# Side chains and binding: a minibinder for FliW

The target is the flagellar assembly factor FliW from Paenibacillus.

Target sequence: MIQELDGKVIQLNGSLLGFGHLQEFSIHAVEGNRLFALLQSKEEEGVGFVVASPFSFFTSYTFEIAEEDKEAIDLLKPDDALILAIMTIKDPFNSSTMNLLAPIVVNIENMKGIQIVLPPKYEYQTRTSIAEGQLLKGGGVSC

Starting binder sequence: GNPTFSRKFRRESKADKELGEDLAQIFRKWKELGALVPKAAIGLTDSEYGTEDREVVRLLDAYVDKRRENGRDVYYLVLDLQEVTEEELKAQ

Every structure and binding outcome described here is a computational prediction, not a measurement.

## Round 1: Pro38Lys

The binder's Pro38 sits in a loop, just brushing the target's Gly46 and Gly48. Does the Pro38Lys variant bind more tightly than the starting design?

No, it is predicted to bind far less tightly. The lysine only grazes the target's Phe19 and Gly46, while the binder's Tyr49 changes partners. Proline's rigid ring may hold the loop in a shape that a flexible, charged residue cannot maintain. Pro38 stays.

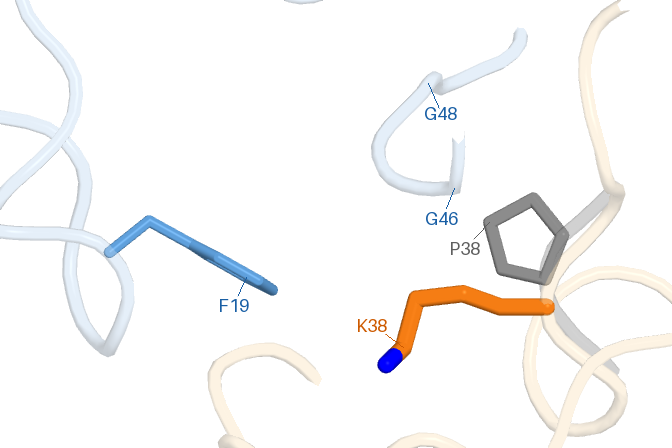
Pro38Lys, with the old side chain in gray, the new one in orange, and the target's Phe19, Gly46 and Gly48 in blue. In every panel, a dashed line is a polar contact in that particular model; some don't hold up in repeat predictions, and the text doesn't count them.

## Round 2: Ala41Val

In the same binder loop, Ala41 makes a backbone-to-backbone hydrogen bond with the target's Ile89. Does Ala41Val affect how the binder binds?

It seems to: predicted binding improves. Valine keeps that bond and reaches the target's Val50, and the binder's Gly43 also pairs with the backbone of target Ile89. A small branched side chain probably fills hydrophobic space that alanine leaves open and steadies the loop. Ala41Val is carried forward.

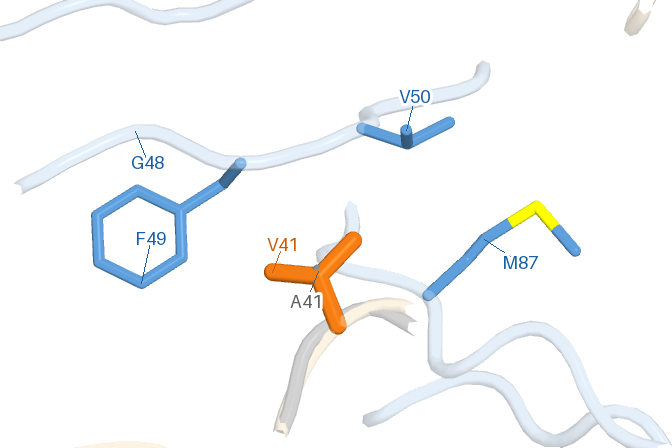
Ala41Val beside the target's Gly48, Phe49, Val50 and Met87.

## Round 3: Arg54Tyr

Arg54, in a binder loop, forms a salt bridge with the target's Glu44. What is the likely effect of Arg54Tyr?

Likely no real change in predicted binding from the best design so far. Tyrosine gives up the salt bridge and rests against the target's Phe19 and Val47. Either the new contacts offset the loss, or neither interaction contributes much. Arg54 is retained.

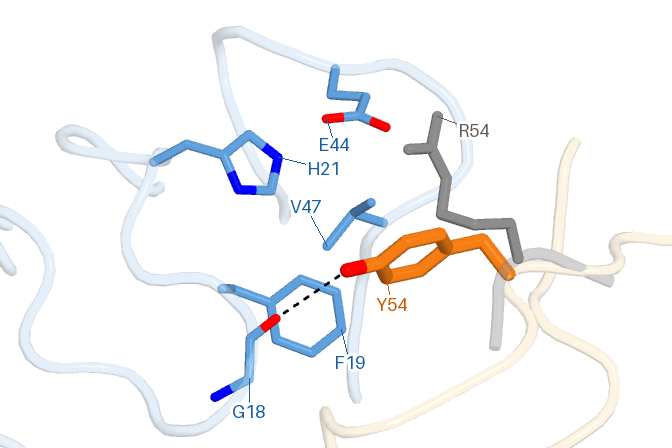
Arg54Tyr with the target's Phe19, His21, Glu44 and Val47.

## Round 4: Ser13Ile

Ser13, on the binder's first strand, has no lasting contact with the target. Does Ser13Ile disrupt the association?

No, association is predicted to be promoted. Isoleucine lies against the target's Lys90, Asp91 and Phe93. Next to it, the binder's Lys14 now touches target Pro92 and uses its backbone to hydrogen-bond with target Asp91 and Phe93, while the binder's Phe9 leaves this stretch. The hydrophobic side chain seems to seat the strand in a different, more favorable alignment. Ser13Ile joins the best design so far.

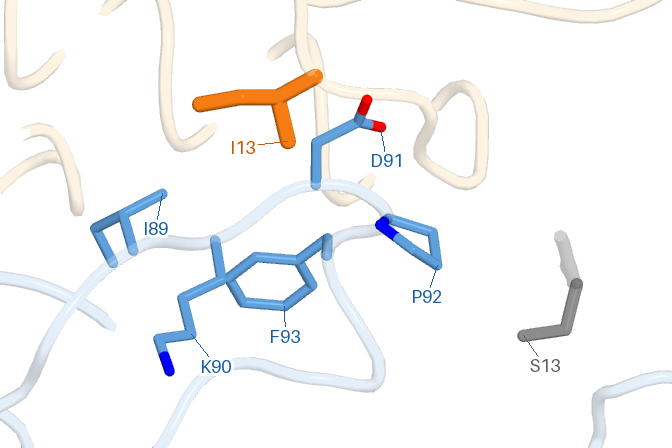
Ser13Ile near target residues Ile89 through Phe93, with the old binder laid onto the new pose.

## Round 5: Leu19Ile

Leu19, in the binder's first helix, leans on the target's Phe93. Does Leu19Ile leave binding unchanged?

Yes, predicted binding is essentially unchanged. Isoleucine touches the target's Phe36 as well as Phe93. The two side chains are alike in size and hydrophobicity, so these aromatic rings probably accept either branching pattern. Leu19 stays.

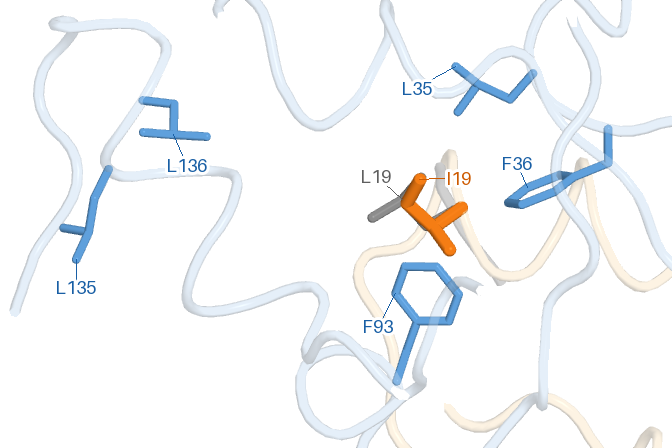
Leu19Ile among the target's Leu35, Phe36, Phe93, Leu135 and Leu136.

## Round 6: Leu36Phe

The binder's loop residue Leu36 rests against the target's Glu45. Does the Leu36Phe variant bind more tightly than the best design so far?

No, it is expected to bind about as tightly. Phenylalanine covers the target's Glu45 and Gly46 and gains a backbone hydrogen bond with the former. A glutamate and a glycine offer little hydrophobic surface, which may be why the ring brings no benefit. The replacement is set aside.

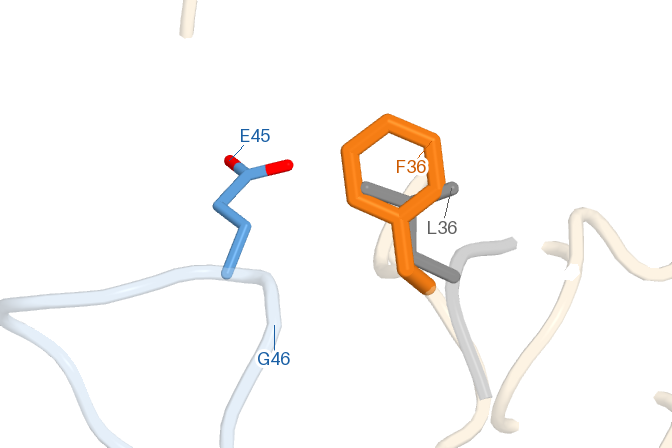
Leu36Phe next to the target's Glu45 and Gly46.

## Round 7: Phe27His

Phe27, in the binder's first helix, makes only light contact with the target's Val50 and Ile89. Does Phe27His affect binding?

It seems to: predicted binding weakens sharply. Histidine still skims target Ile89 but no longer reaches Val50. So small a contact change hardly explains the loss. A polar ring may be costly to bury in these hydrophobic surroundings, or phenylalanine may support the binder's own fold. Phe27 is kept.

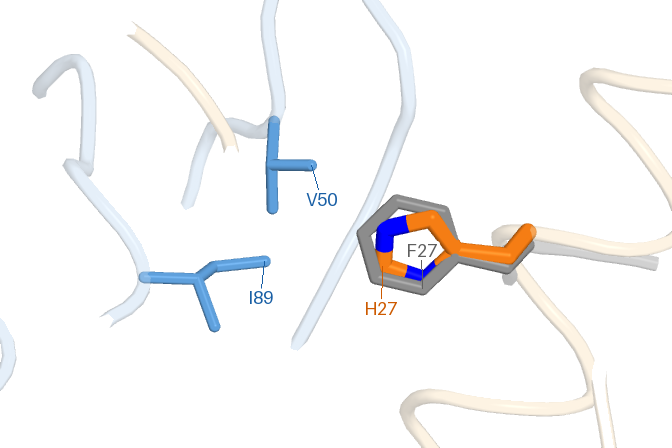
Phe27His with the target's Val50 and Ile89.

## Round 8: Glu52Ala

Glu52, in a binder loop, grazes the target's Gly18, Phe19 and His21. What is the likely effect of Glu52Ala?

Likely no real change, according to the prediction. Alanine has no stable target contact, and the binder's Val41 loses touch with target Val50. The glutamate's glancing contacts appear dispensable, and the Val50 contact may not be the whole reason valine helps. The replacement is not adopted.

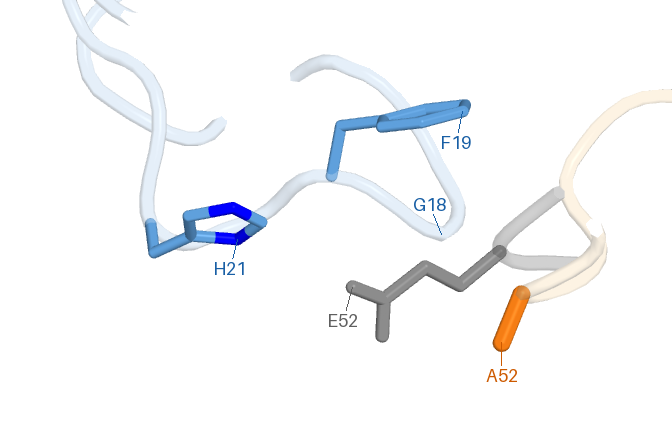
Glu52Ala near the target's Gly18, Phe19 and His21.

## Round 9: Arg11Tyr, Ile26Phe and Asp53Val

The binder's strand residue Arg11 skims target Ile89, Lys90 and Asp91. Its helical Ile26 sits against target Phe36, Ala37 and Leu38, and its loop residue Asp53 brushes target Phe19. Do Arg11Tyr, Ile26Phe and Asp53Val together disrupt association?

Yes, the predicted association is weaker. Tyr11 keeps the same faint contacts, Phe26 adds target Val50, and Val53 settles against target Phe19. However, the binder's Asp22 loses contact with target Phe36, and its Gln25 with target Val30 and Asn33. The bulkier ring might displace the helix, but no single replacement can be blamed. All three are dropped.

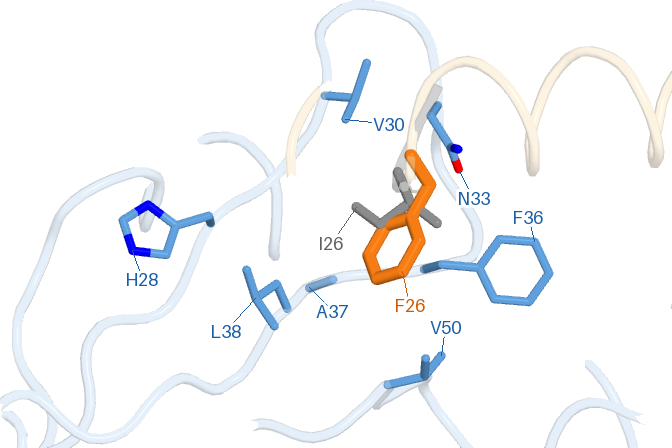
Ile26Phe with target residues including Asn33, Phe36, Ala37, Leu38 and Val50.

## Round 10: Ile26Met, Phe27Ile and Ala40Asn

On the binder's first helix, Ile26 meets target Phe36, Ala37 and Leu38, and Phe27 lightly touches target Val50 and Ile89. In the following loop, Ala40 grazes target Thr88. Do Ile26Met, Phe27Ile and Ala40Asn leave binding unchanged?

No, computed binding goes down. Met26 gains target Val50, Ile27 loses it, and Asn40 still only grazes target Thr88. The binder's Gln25 also loses its hydrogen bond to target Asn33. A cost for removing Phe27 would fit round 7, though this combination cannot isolate it. None is kept.

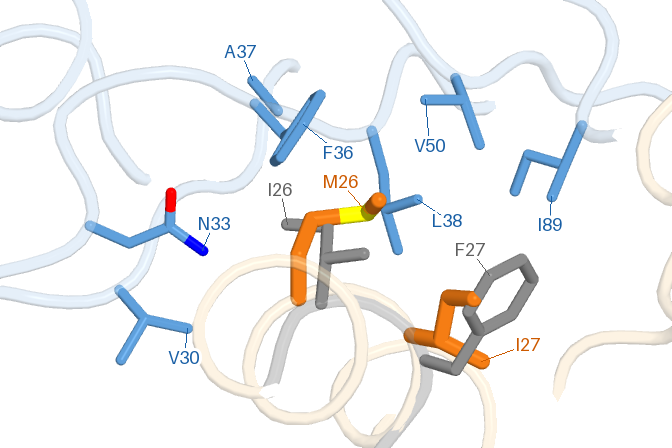
Ile26Met and Phe27Ile near the target's Phe36, Ala37, Leu38, Val50 and Ile89.

## Round 11: Arg54Ala

In the best design so far, the binder's loop residue Arg54 hydrogen-bonds to target His21 and forms a salt bridge with target Glu44. Does the Arg54Ala variant bind more tightly?

No, about as tightly in the prediction, although alanine makes no lasting target contact. Together with round 3, this suggests that the arginine contributes little, perhaps because water competes well for its polar partners. The design is left as it is.

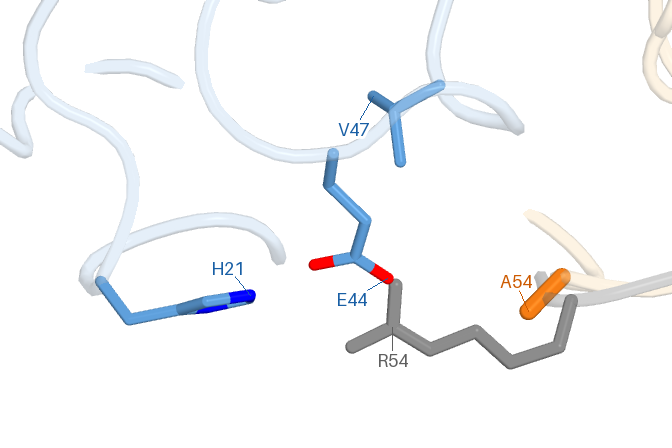
Arg54Ala with the target's His21, Glu44 and Val47.

## Round 12: Lys14Thr

Lys14, on the binder's first strand, touches target Pro92 and bonds through its backbone to target Asp91 and Phe93. Does Lys14Thr affect binding?

It does not appear to, as modelled. Threonine preserves those interactions and adds a side-chain hydrogen bond to target Asp91. The position probably works mainly through its backbone, which either residue supplies. Lys14 remains.

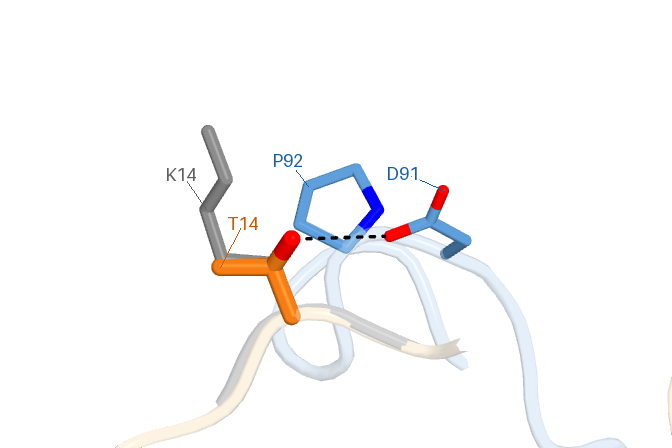
Lys14Thr beside the target's Asp91 and Pro92.

## Round 13: Leu36Tyr

The binder's Leu36 still lies in its loop against target Glu45. What is the likely effect of Leu36Tyr?

Likely no real change in computed binding. Like phenylalanine, tyrosine pairs with the backbone of target Glu45 and covers both that residue and Gly46. Neither ring seems to offer this target loop anything useful beyond leucine, which stays.

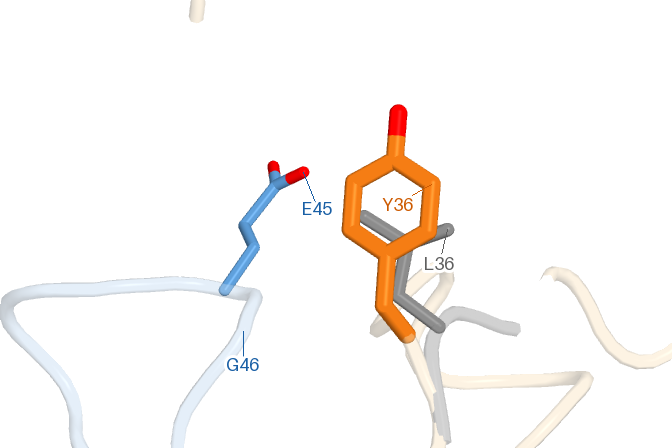
Leu36Tyr alongside the target's Glu45 and Gly46.

## Round 14: Asp22Met, Ala40Gln and Leu59Val

The binder's helical Asp22 touches target Asn33 and Phe36, with a backbone hydrogen bond to Asn33. Its loop residue Ala40 skims target Thr88, and Leu59, on its second strand, has no regular target contact. Do Asp22Met, Ala40Gln and Leu59Val disrupt association?

No, they are predicted to promote it. Met22 keeps aspartate's contacts and adds target Leu35, while the binder's Gln40 and Val59 gain none. Elsewhere, the binder's Leu19 reaches target Val141, its Trp30 and Ala35 engage the target's own Gln40, and its Val41 lets go of target Val50.

Exchanging a charge for a flexible hydrophobic chain beside a leucine and a phenylalanine is a plausible cause, but the replacements are not tried separately. All three are carried forward.

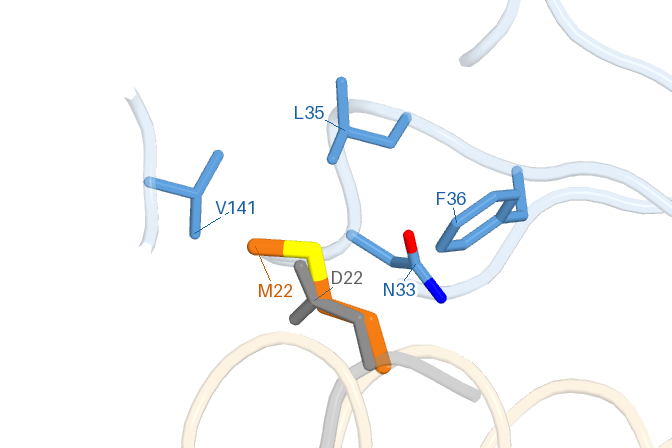
Asp22Met with the target's Asn33, Leu35, Phe36 and Val141.

## Round 15: Gln92Ile

Gln92, at the binder's C-terminus, hydrogen-bonds to target Glu45. Does Gln92Ile leave binding unchanged?

Yes, the prediction is about the same. Isoleucine rests against that glutamate without the hydrogen bond. Chain ends are often mobile, so this bond may be worth little. Gln92 stays.

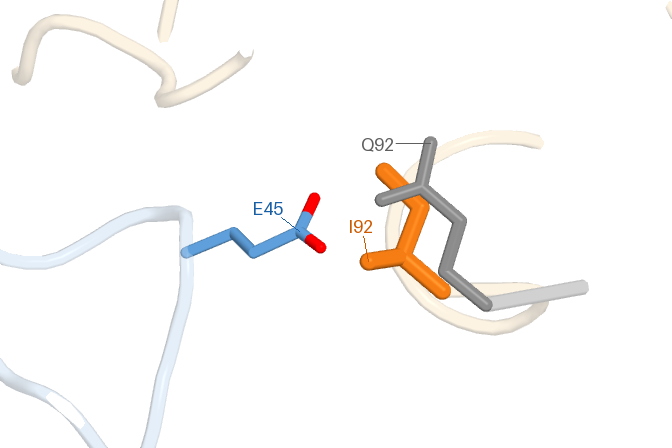
Gln92Ile next to the target's Glu45.

## Round 16: Leu19Lys, Gly43Ser and Asp46Glu

The binder's helical Leu19 contacts target Phe36, Phe93 and Val141. Among its loop residues, Gly43 brushes target Thr88 and Ile89, and Asp46 makes a backbone hydrogen bond to target Arg127. Does the variant with Leu19Lys, Gly43Ser and Asp46Glu bind more tightly than the best design so far?

No, it is predicted to bind about as tightly. Lys19 lies along target Leu35 and Phe93, Ser43 hydrogen-bonds to the backbone of target Ile89, and Glu46 has no settled contact. Lysine's hydrocarbon stem may stand in for leucine, or gains and losses may cancel. The set is not adopted.

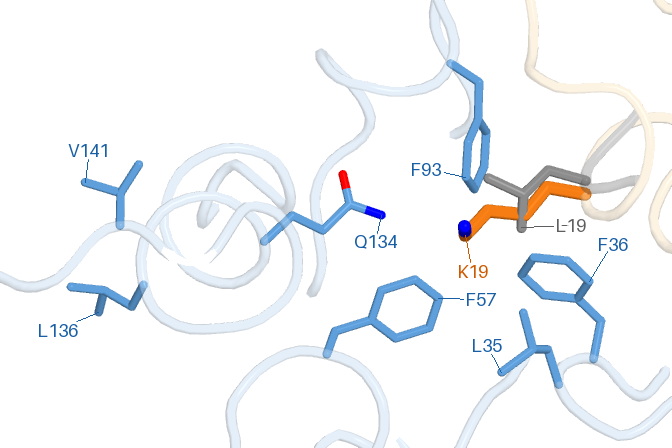
Leu19Lys with target residues including Leu35, Phe36, Phe93 and Val141.

## Round 17: Ile26Met, Pro38Tyr and Val41Leu

The binder's helical Ile26 touches target Phe36 and Ala37. In the loop beyond, Pro38 rests on target Gly48 and Val41 pairs with the backbone of target Ile89. Do Ile26Met, Pro38Tyr and Val41Leu affect binding?

They seem to: predicted binding weakens greatly. Met26 contacts target Phe36, Leu38 and Val50, Tyr38 moves to target Phe19, Gly46 and Val47, and Leu41 adds target Phe49. Meanwhile the binder's Leu23 loses target Ile89, and its Gln25 no longer bonds to target Asn33. Losing the proline is a suspect, given round 1, but crowding by the other replacements could contribute. None is retained.

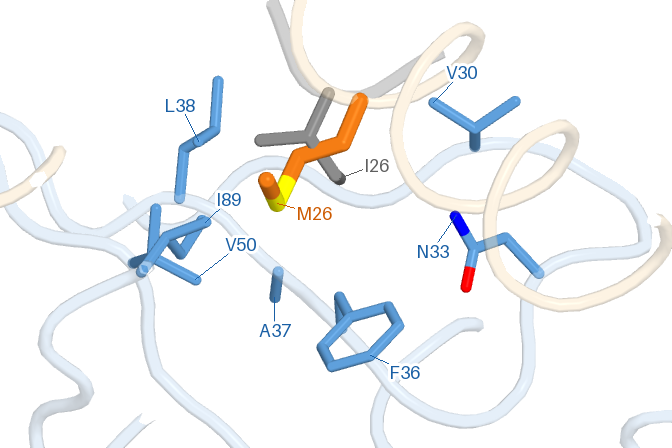
Ile26Met near the target's Phe36, Ala37, Leu38, Val50 and Ile89.

## Round 18: Ile13Ser

Ile13, on the binder's first strand, now nestles against target Ile89, Lys90, Asp91 and Phe93. What is the likely effect of Ile13Ser?

Likely a loss in predicted binding. Serine holds no steady contact, the binder's Lys14 releases target Asp91, Pro92 and Phe93, and its Phe9 returns to target Ile89, Lys90 and Asp91. This mirrors round 4 and supports the idea that isoleucine sets the strand's alignment. Ile13 stays.

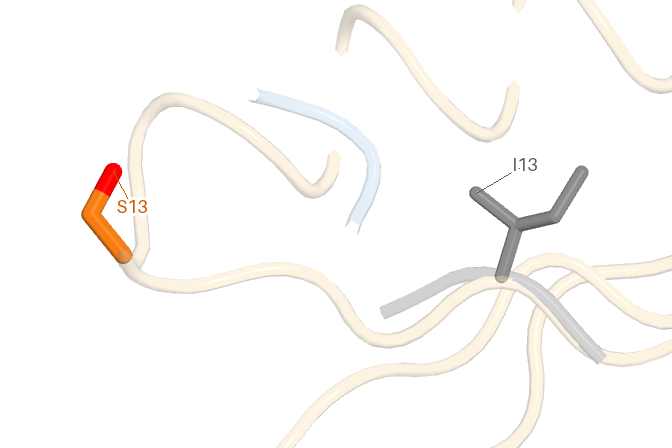
Ile13Ser, with the old binder laid onto the new pose.

## What FliW wants from a binder

The best design overall comes from round 14 and carries Ser13Ile, Asp22Met, Ala40Gln, Ala41Val and Leu59Val. It is predicted to bind far better than the starting design, and its interface is modelled with confidence.

Final binder sequence: GNPTFSRKFRREIKADKELGEMLAQIFRKWKELGALVPKQVIGLTDSEYGTEDREVVRVLDAYVDKRRENGRDVYYLVLDLQEVTEEELKAQ

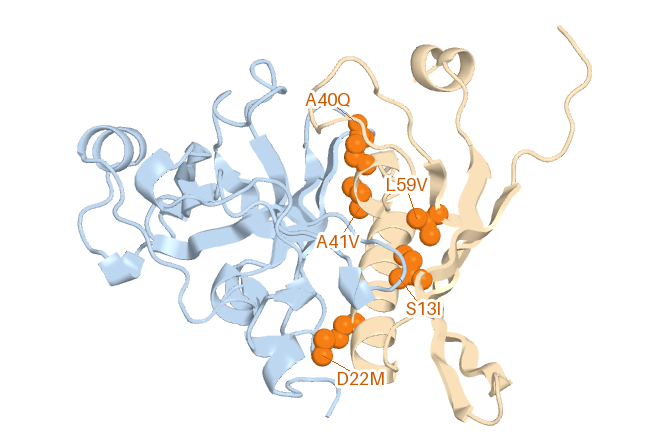
The whole final complex, with the target in pale blue, the binder in pale orange, and side chains that differ from the start as orange spheres.

The predictions favor a largely hydrophobic face on the binder's first helix. Its Leu19, Met22, Leu23 and Ile26 gather around target Phe36, while its Trp30, never varied here, spans target Leu38 and Gly48 through Val50. Methionine at position 22 is favored only as part of a group, with the binder's Gln40 and Val59.

The clearest individual preferences are for branched hydrophobic side chains at or beside backbone hydrogen bonds: isoleucine at binder position 13, against target Ile89 through Phe93, and valine at position 41, paired with target Ile89. Binder positions 14, 19, 36, 52, 54 and 92 accept the single replacements tried with no real predicted change.

The predictions argue against replacing the binder's Phe27 or Pro38, modest as their contacts look, since every variant lacking either fares worse. Phenylalanine or methionine at position 26 also calls for caution, though both appear only in combinations. Extra contacts alone are a poor guide: the favored designs add hydrophobic side chains in a few places while keeping the helix's phenylalanine and the loop's proline.